Target, a HigA-family addiction module antidote protein from Gammaproteobacteria: MMIHEPLHPGVILKDVLIDGTGLSISEAADRLGITRTTLSRLLNQHAGISPEMALRLSRFLNTSIDMWINLQSQYDIWNVKQNATNINIIPLERNVV

Starting antibody Fv, with heavy and light chains each numbered sequentially: VH: EVQLVESGGGLVQPGGSLRLSCAASGFTVSKYRMHWVRQAPGKGLEWVGLIIPRYNFTIYDPKFQDRATISADNSKNTAYLQMNSLRAEDTAVYYCARFEKGLLDYWGQGTLVTVSS VL: DIQMTQSPSSLSASVGDRVTITCRASRDIRRYLNWYQQKPGKAPKVLIYYADKLAEGVPSRFSGSGSGTDYTLTISSLQPEDFATYYCLQAYELFLTFGQGTKVEIK

Modelled complex:
């Protein structure tokens, strides 16, 4: 999948879970078995989707765990690439002559 | 004018597969949630699932999860429903509908799928 | 997983009658309840959204009420064109659920 600038998973989750539904943040947090503060941090892009959170979301929304993990990974990879101005790694050489 | 047109219905053998199309005009499919709803002859409305094309995000009623695939092609402004392993009870009119702010506000006219040998 | 129970499943009434259809959710849906009308051979058409808001172009004889788990559609004076099947729909969660429908027949 080619993604130029992926959305933070919190943006997607806010749209899916809160916007266009009748759920409040507090009710969604209760249904997910987490605190309102934990959910709010994710929805406001101050936290990422952990594997445990991906499990909770997959059970609540009847999705795969992998879908949430992949959304988070795509964002993390993009973010690392944007902030990698001075990471200098010499590639492992295959053969010595 | 907002319009949705379903196509791809017809007669199918049990165990077969079918891909339904929902061509949209008057709005951009990728800016909305698109739903599939079916209705067996003489029966009520049954929700199949949704896609949010912007994220390629899909959710299905568990009844269909192993046999249905909802997709979208944003360049063609079209949503799709692929159904596999069809049975007689899958005989129905299949509707697509646009979802906005808690409401299925526009529906297509439906396409009939008949599953019989 | 919200179940919607609609009653009655069918009714017969005369032109001018007041008709009431109820819809009960298996849990609080906080007024995210819509009503649809479907005539034979046609797609459903929205009448009421958010429990009591009249959709554009819908006659004022239609009204909705309710909160929590119990919701009502009322037709104050039944007209010949109101012969149809009526469905409630919960849009509280991403998993949409319809009631089983109420067929209204006009004598």
């Amino acid at each position: 999948m080619m993604i130029h600038e992926p959305l933070h998973p919190g943006v997607i989750l806010k749209d899916v879970l809160i916007d266009g539904t009748g759920l409040s943040i507090s009710e969604a947090a209760d249904r997910l078995g987490i605190t309102r503060t934990t959910l709010s941090r994710l929805l406001n892009q101050h936290a990422g989707i952990s594997p445990e959170m991906a499990l909770r979301l997959s059970r609540f929304l009847n999705t795969s765990i992998d879908m949430w993990i992949n959304l988070q990974s795509q964002y993390d990879i993009w973010n690392v690439k944007q902030n990698a101005t001075n990471i200098n790694i010499i590639p492992l050489e295959r053969n010595v002559v | 004018e907002v319009q949705l047109v379903e196509s791809g219905g017809g007669l199918v053998q049990p165990g077969g597969s079918l891909r339904l199309s929902c061509a949209a005009s008057g709005f951009t499919v990728s800016k909305y949630r698109m739903h599939w709803v079916r209705q067996a002859p003489g029966k009520g409305l049954e929700w199949v699932g949704l896609i949010i094309p912007r994220y390629n995000f899909t959710i299905y009623d568990p009844k269909f999860q192993d046999r249905a695939t909802i997709s979208a092609d944003n360049s063609k402004n079209t949503a799709y429903l692929q159904m596999n392993s069809l049975r007689a009870e899958d005989t129905a009119v299949y509707y697509c509908a646009r979802f906005e702010k808690g409401l299925l506000d526009y529906w297509g006219q439906g396409t009939l799928v008949t599953v019989s040998s | 997983d919200i179940q919607m129970t609609q009653s009655p499943s069918s009714l017969s009434a005369s032109v001018g009658d007041r008709v009431t259809i109820t819809c009960r959710a298996s849990r609080d849906i906080r007024r995210y309840l819509n009503w649809y009308q479907q005539k034979p051979g046609k797609a459903p058409k929205v009448l009421i959204y958010y429990a009591d808001k009249l959709a554009e172009g819908v006659p004022s004889r239609f009204s909705g009420s309710g909160s929590g788990t119990d919701y009502t559609l009322t037709i104050s004076s039944l007209q010949p064109e109101d012969f149809a099947t009526y469905y409630c729909l919960q849009a509280y969660e991403l998993f949409l659920t319809f009631g089983q429908g109420t067929k209204v027949e006009i004598k």

The site on the target includes a nonpolar helical surface (Ile12, Val16, Leu61, Met67, Trp68), the acids Asp15 and Asp19, and a loop from Thr21 to Ser24, followed by the charged Glu27 and Arg31. All structures and binding effects described here are computed, not measured.

## Variant 1

Q: Heavy-chain Arg33 forms a salt bridge with target Asp15, while light-chain Tyr32, Tyr92 and Leu94 gather around the target's Thr21 loop. What does heavy-chain Arg33Leu + light-chain Tyr32Phe + Tyr92Lys + Leu94Tyr do?

A: It is expected to hurt badly. No reliable pose emerges, so new contacts are unknown, but losing the polar bonds of Arg33 and Tyr92 may contribute.

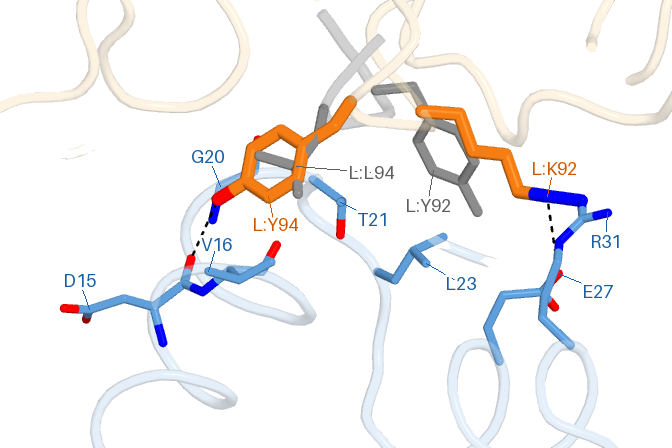
Light-chain Leu94Tyr + Tyr92Lys near target Val16, Thr21 and Glu27, with old side chains gray, new ones orange and target residues blue. Each close-up shows one of several predicted models, with close polar atoms joined by dashes; a bond that most other predictions lack is treated as absent in the text.

## Variant 2

Q: Heavy-chain Tyr55 hydrogen-bonds to target Asp15, and heavy-chain Gly102 grazes Gly20. Light-chain Tyr92 and Phe95 rest on target Leu23 and Leu61, respectively. How does heavy-chain Tyr55Phe + Gly102Lys + light-chain Tyr92Arg + Phe95Gln fare?

A: The calculation strongly disfavors it and cannot place the antibody with confidence. Polar side chains may cover those leucines less well than rings do.

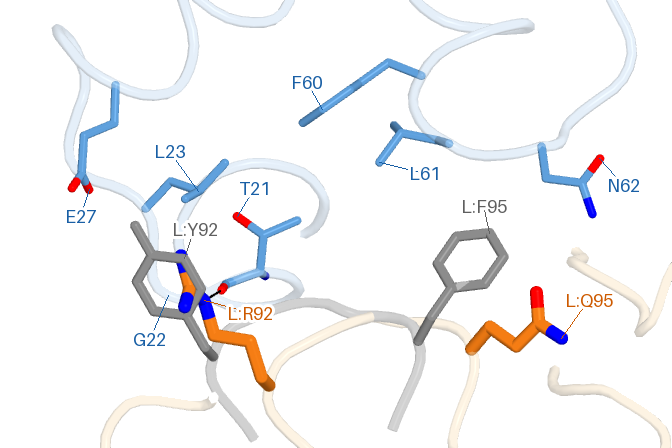
Light-chain Tyr92Arg + Phe95Gln beside target Leu23, Glu27, Leu61 and Asn62.

## Variant 3

Q: Heavy-chain Tyr55 lies against target Leu7, Ile12 and Asp15, and light-chain Arg27 sits near the like charge of target Arg31. What about heavy-chain Tyr55Met + light-chain Arg27Asn?

A: The pair is computed to be very unfavorable, leaving the pose uncertain. Losing tyrosine's ring and hydrogen bond probably outweighs any relief of repulsion.

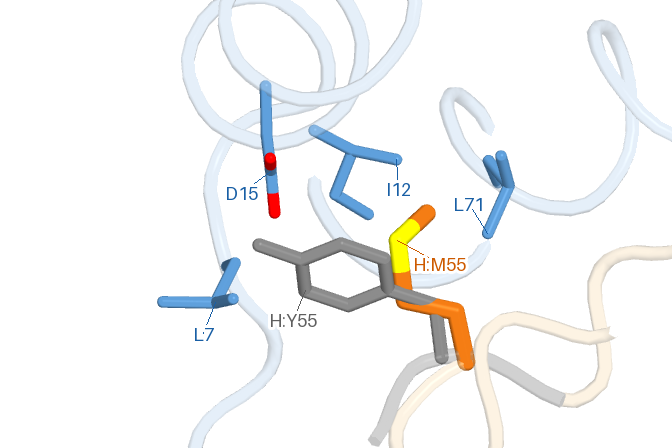
Heavy-chain Tyr55Met, overlaid on the earlier pose, near target Leu7, Ile12 and Asp15.

## Variant 4

Q: Target Glu27 takes a salt bridge from light-chain Arg30 and a hydrogen bond from light-chain Tyr92. What follows from light-chain Arg30Tyr + Tyr92Leu?

A: This is expected to hurt greatly, and no dependable complex is found. Removing both the charge and the hydroxyl that serve Glu27 is a plausible cause.

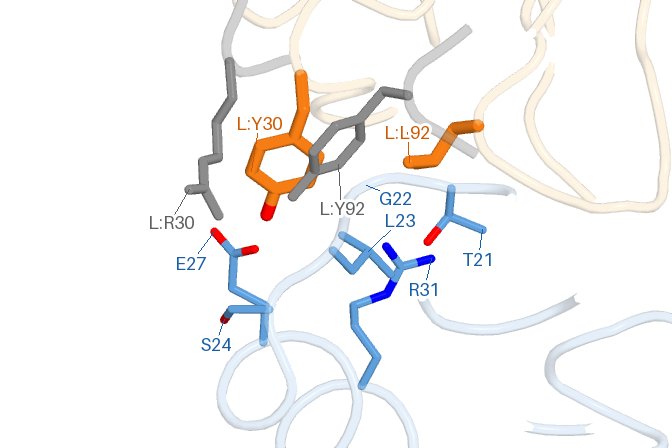
Light-chain Arg30Tyr + Tyr92Leu with target Gly22, Leu23 and Glu27.

## Variant 5

Q: Heavy-chain Arg33 and light-chain Arg30 and Glu93 pair with target Asp15, Glu27 and Arg31, respectively; heavy-chain Ile59 touches Leu61. What happens with heavy-chain Arg33Asn + Ile59Leu + light-chain Arg30Asn + Glu93Lys?

A: The set is heavily disfavored by the calculation, with no settled pose. It gives up those salt bridges, and Lys93 may repel target Arg31.

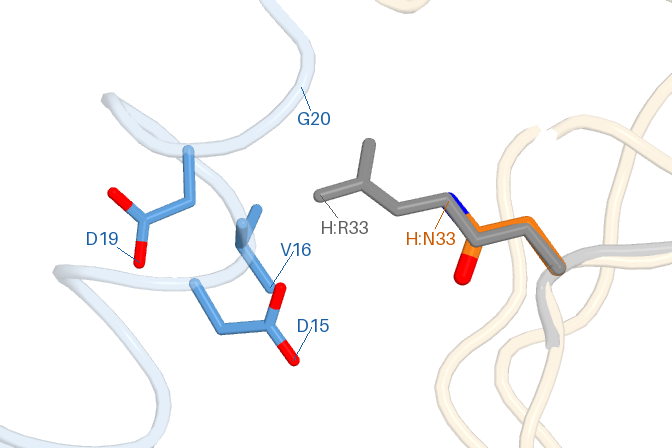
Heavy-chain Arg33Asn, overlaid on the earlier pose, beside target Asp15 and Asp19.

## Variant 6

Q: Heavy-chain Tyr55 covers target Leu7 and Ile12, and light-chain Phe95 covers Leu61 and Asn62. How does heavy-chain Tyr55Leu + light-chain Phe95Leu compare?

A: It is computed to be highly unfavorable, and the placement is unreliable. Nonpolar character alone seems insufficient: leucine offers neither a flat ring nor a hydroxyl for target Asp15.

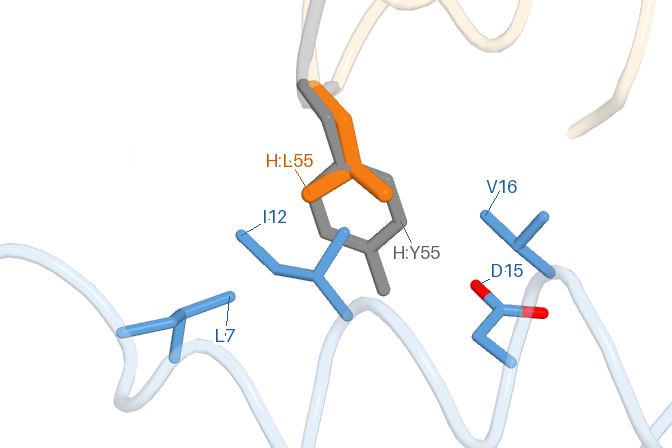
Heavy-chain Tyr55Leu, overlaid on the earlier pose, with target Leu7, Ile12 and Asp15.

## Variant 7

Q: Heavy-chain Phe57 nestles among target Val16, Thr63, Met67 and Trp68, while light-chain Phe95 meets Leu61 and Asn62. What does heavy-chain Phe57Arg + light-chain Phe95Tyr do?

A: The calculation strongly disfavors it and yields no trustworthy contacts. Burying arginine's charge in a largely nonpolar patch is likely costly.

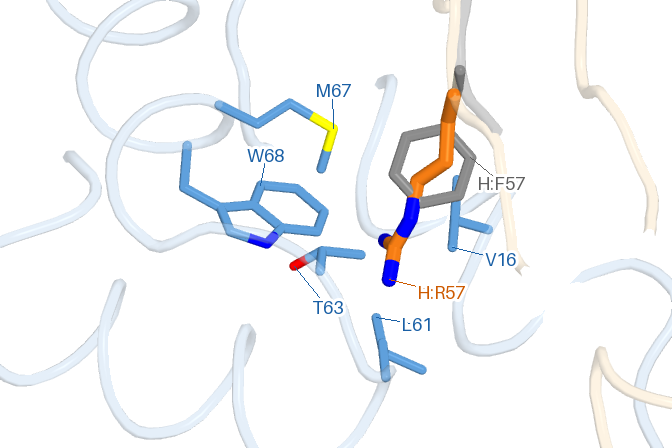
Heavy-chain Phe57Arg, overlaid on the earlier pose, among target Val16, Met67 and Trp68.

## Variant 8

Q: Besides its salt bridge, heavy-chain Arg33 hydrogen-bonds to the backbone of target Asp15 and Asp19. Heavy-chain Gly102 only brushes target Gly20. What comes of heavy-chain Arg33His + Gly102His?

A: The pair is expected to help greatly, and it replaces the start as the best design so far. His33 lies against target Asp15 and hydrogen-bonds to it, while His102 contacts target Thr21 and bonds to its backbone. Heavy-chain Phe57 gains target Ile12 and heavy-chain Phe99 gains Gly20, though light-chain Leu94 loses Val16 and light-chain Phe95 loses Leu61. Compact rings that both pack and hydrogen-bond may suit this helix end, but neither mutation can be credited alone.

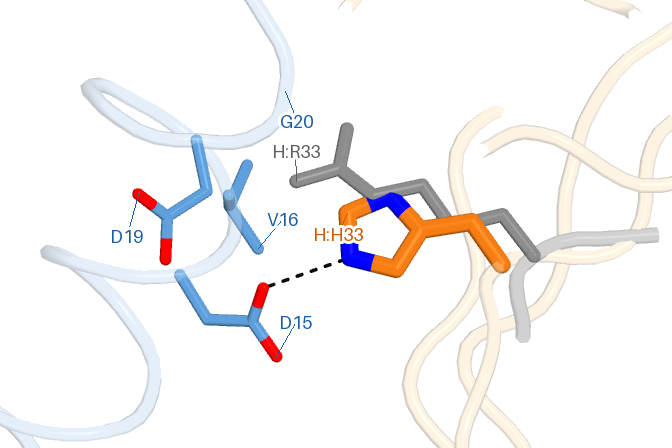
Heavy-chain Arg33His beside target Asp15, Val16, Asp19 and Gly20.

## Variant 9

Q: Heavy-chain Arg54 skims target Leu7, heavy-chain Tyr55 and Phe57 share Ile12, and light-chain Leu94 touches Thr21. What about adding heavy-chain Arg54Thr + Tyr55Ser + Phe57Trp + light-chain Leu94Ala?

A: This is computed to be very unfavorable, with no clear pose. Serine and alanine may leave gaps, while tryptophan may crowd its patch.

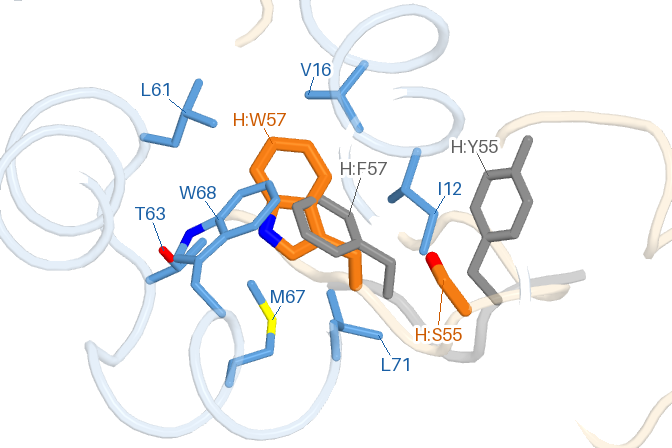
Heavy-chain Tyr55Ser + Phe57Trp, overlaid on the earlier pose, near target Ile12, Val16 and Trp68.

## Variant 10

Q: Light-chain Glu93 pairs with target Arg31, and light-chain Leu94 leans on Thr21. How does light-chain Glu93Lys + Leu94Trp fare?

A: The mutations are expected to hurt severely, and the complex is unresolved. Charge reversal could turn attraction into repulsion, and tryptophan may be too bulky beside the loop.

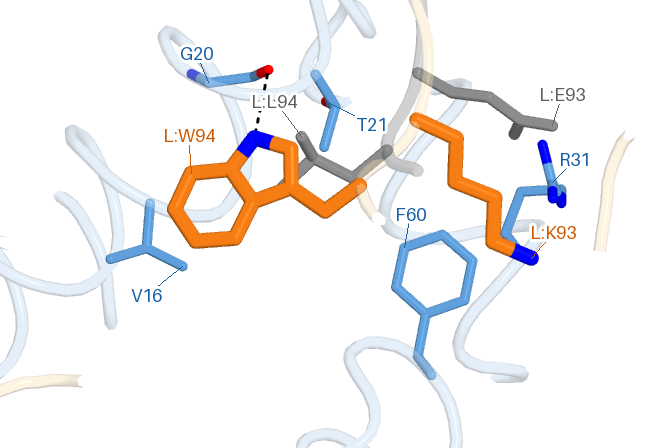
Light-chain Glu93Lys + Leu94Trp with target Val16, Thr21 and Arg31.

## Variant 11

Q: Heavy-chain His33 bonds to target Asp15, and heavy-chain Arg54 hardly reaches Leu7. Light-chain Tyr32 and Leu94 touch target Gly22 and Thr21, respectively. What does heavy-chain His33Trp + Arg54Lys + light-chain Tyr32Phe + Leu94Val do?

A: It is favored by the calculation and becomes the best design so far. Trp33 gives up the hydrogen bond but spreads over target Asp15, Val16, Asp19 and Gly20. Val94 makes a backbone-to-backbone hydrogen bond with target Gly20, Phe32 stays on target Gly22, and Lys54 has no steady contact. Heavy-chain His102 trades its bond to target Thr21 for bonds to the backbone of Ile18 and Asp19, and light-chain Phe95 regains target Leu61. The broader ring and new backbone bonds may explain the gain, though no mutation is isolated.

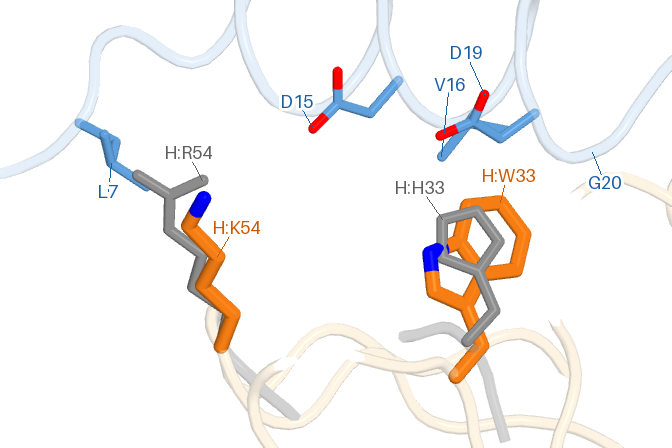
Heavy-chain His33Trp + Arg54Lys near target Leu7, Asp15, Val16 and Asp19.

## Variant 12

Q: Heavy-chain Tyr55 bonds to target Asp15, and heavy-chain Phe57 fills the nonpolar patch. Light-chain Glu93 and Val94 engage target Arg31 and Gly20. What follows from heavy-chain Tyr55Phe + Phe57Ile + light-chain Glu93Tyr + Val94Lys?

A: The calculation sharply disfavors it, finding no convincing pose. A hydroxyl, a ring and a salt bridge go together, and any could matter.

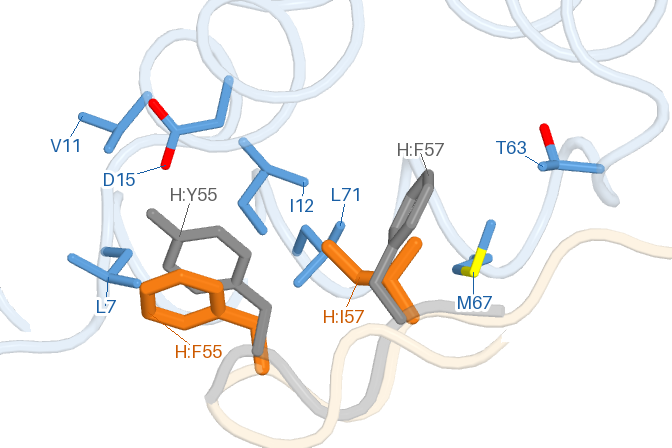
Heavy-chain Tyr55Phe + Phe57Ile, overlaid on the earlier pose, with target Ile12, Asp15 and Met67.

## Variant 13

Q: Heavy-chain Ile52 grazes target Val16, and light-chain Ala91 grazes Gly20 through Gly22. Light-chain Arg27 lies near target Arg31, the partner of light-chain Glu93. What happens with heavy-chain Ile52Leu + light-chain Arg27Glu + Ala91Ile + Glu93Tyr?

A: It is computed to be strongly unfavorable. Glu27 of the light chain takes over the salt bridge, Tyr93 rests on target Leu23, and Leu52 and Ile91 remain marginal. However, heavy-chain Trp33 loses target Asp19, and heavy-chain His102 loses its bonds to Ile18 and Asp19. These indirect losses may outweigh the new contacts.

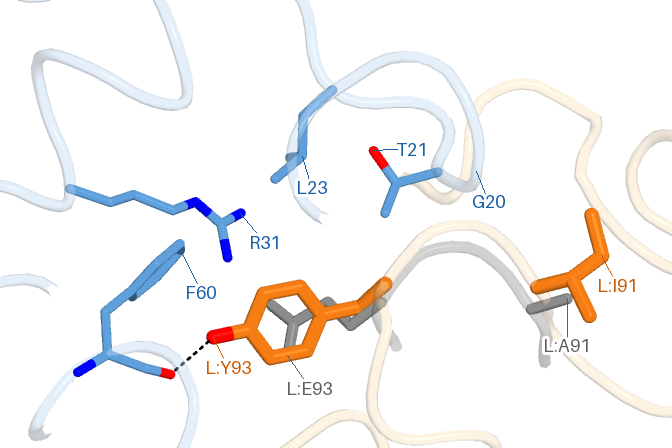
Light-chain Ala91Ile + Glu93Tyr beside target Thr21, Leu23 and Arg31.

## Variant 14

Q: Heavy-chain Ile52, Tyr55 and Phe99 sit by target Val16, Asp15 and Gly20, and light-chain Tyr92 bonds to target Gly22 and Glu27. How does heavy-chain Ile52Leu + Tyr55Lys + Phe99Pro + light-chain Tyr92Leu compare?

A: It is expected to hurt considerably, with no reliable placement. Aromatic packing is probably lost, and proline may distort its loop.

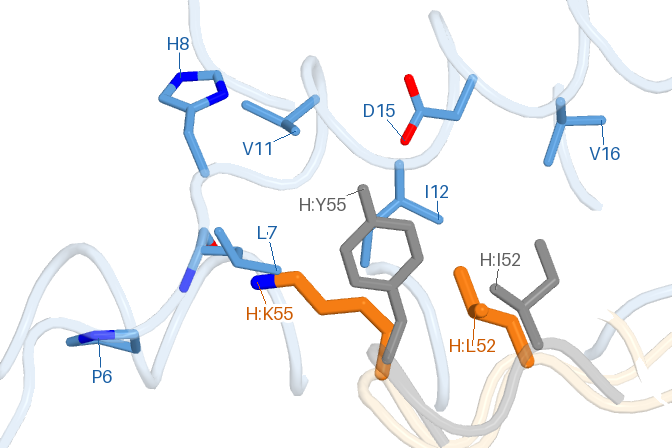
Heavy-chain Ile52Leu + Tyr55Lys, overlaid on the earlier pose, near target Leu7, Asp15 and Val16.

## Variant 15

Q: Heavy-chain Trp33 and Tyr55 both lie along the target helix bearing Asp15. What about heavy-chain Trp33Gly + Tyr55Trp?

A: The pair is heavily disfavored by the calculation, and its pose is uncertain. Glycine removes a broad contact surface that a larger ring elsewhere probably cannot replace.

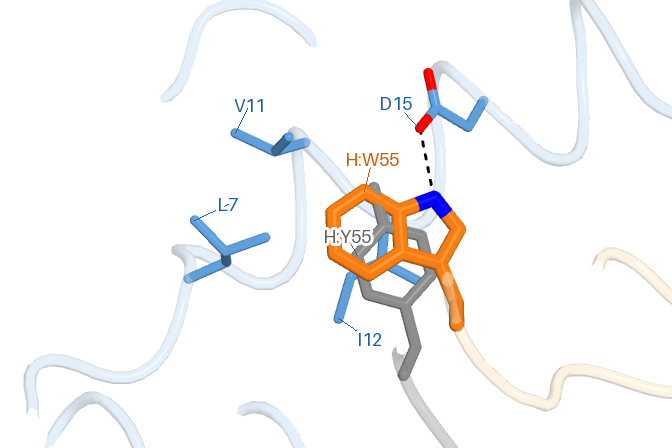
Heavy-chain Tyr55Trp with target Leu7, Val11, Ile12 and Asp15.

## The resulting design

Variant 11 is the overall best, computed to be far more favorable than the start, with a confidently predicted interface. It carries heavy-chain Arg33Trp + Arg54Lys + Gly102His + light-chain Tyr32Phe + Leu94Val.

Final sequence: VH: EVQLVESGGGLVQPGGSLRLSCAASGFTVSKYWMHWVRQAPGKGLEWVGLIIPKYNFTIYDPKFQDRATISADNSKNTAYLQMNSLRAEDTAVYYCARFEKHLLDYWGQGTLVTVSS VL: DIQMTQSPSSLSASVGDRVTITCRASRDIRRFLNWYQQKPGKAPKVLIYYADKLAEGVPSRFSGSGSGTDYTLTISSLQPEDFATYYCLQAYEVFLTFGQGTKVEIK

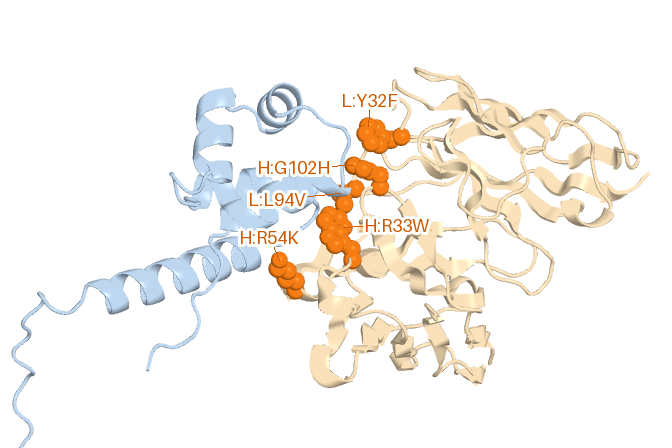
The whole final complex, target pale blue and binder pale orange, with side chains that differ from the start as orange spheres.

The predictions favor heavy-chain rings along the target's helices: Trp33 from Asp15 to Gly20, Tyr55 with its hydroxyl at Asp15, Phe57 in the nonpolar patch, and His102 bonding to backbone at the helix end. In the light chain, they favor Tyr92 on the target's Gly22 loop, Phe95 on Leu61, a compact Val94, and Arg30 and Glu93 opposite target Glu27 and Arg31.

Because mutations always come in groups, lessons about single positions are inferences. Within that limit, the predictions argue against replacing heavy-chain Tyr55 or light-chain Tyr92, putting charge in the nonpolar patch, adding bulk at light-chain position 94, or breaking the light-chain salt bridges.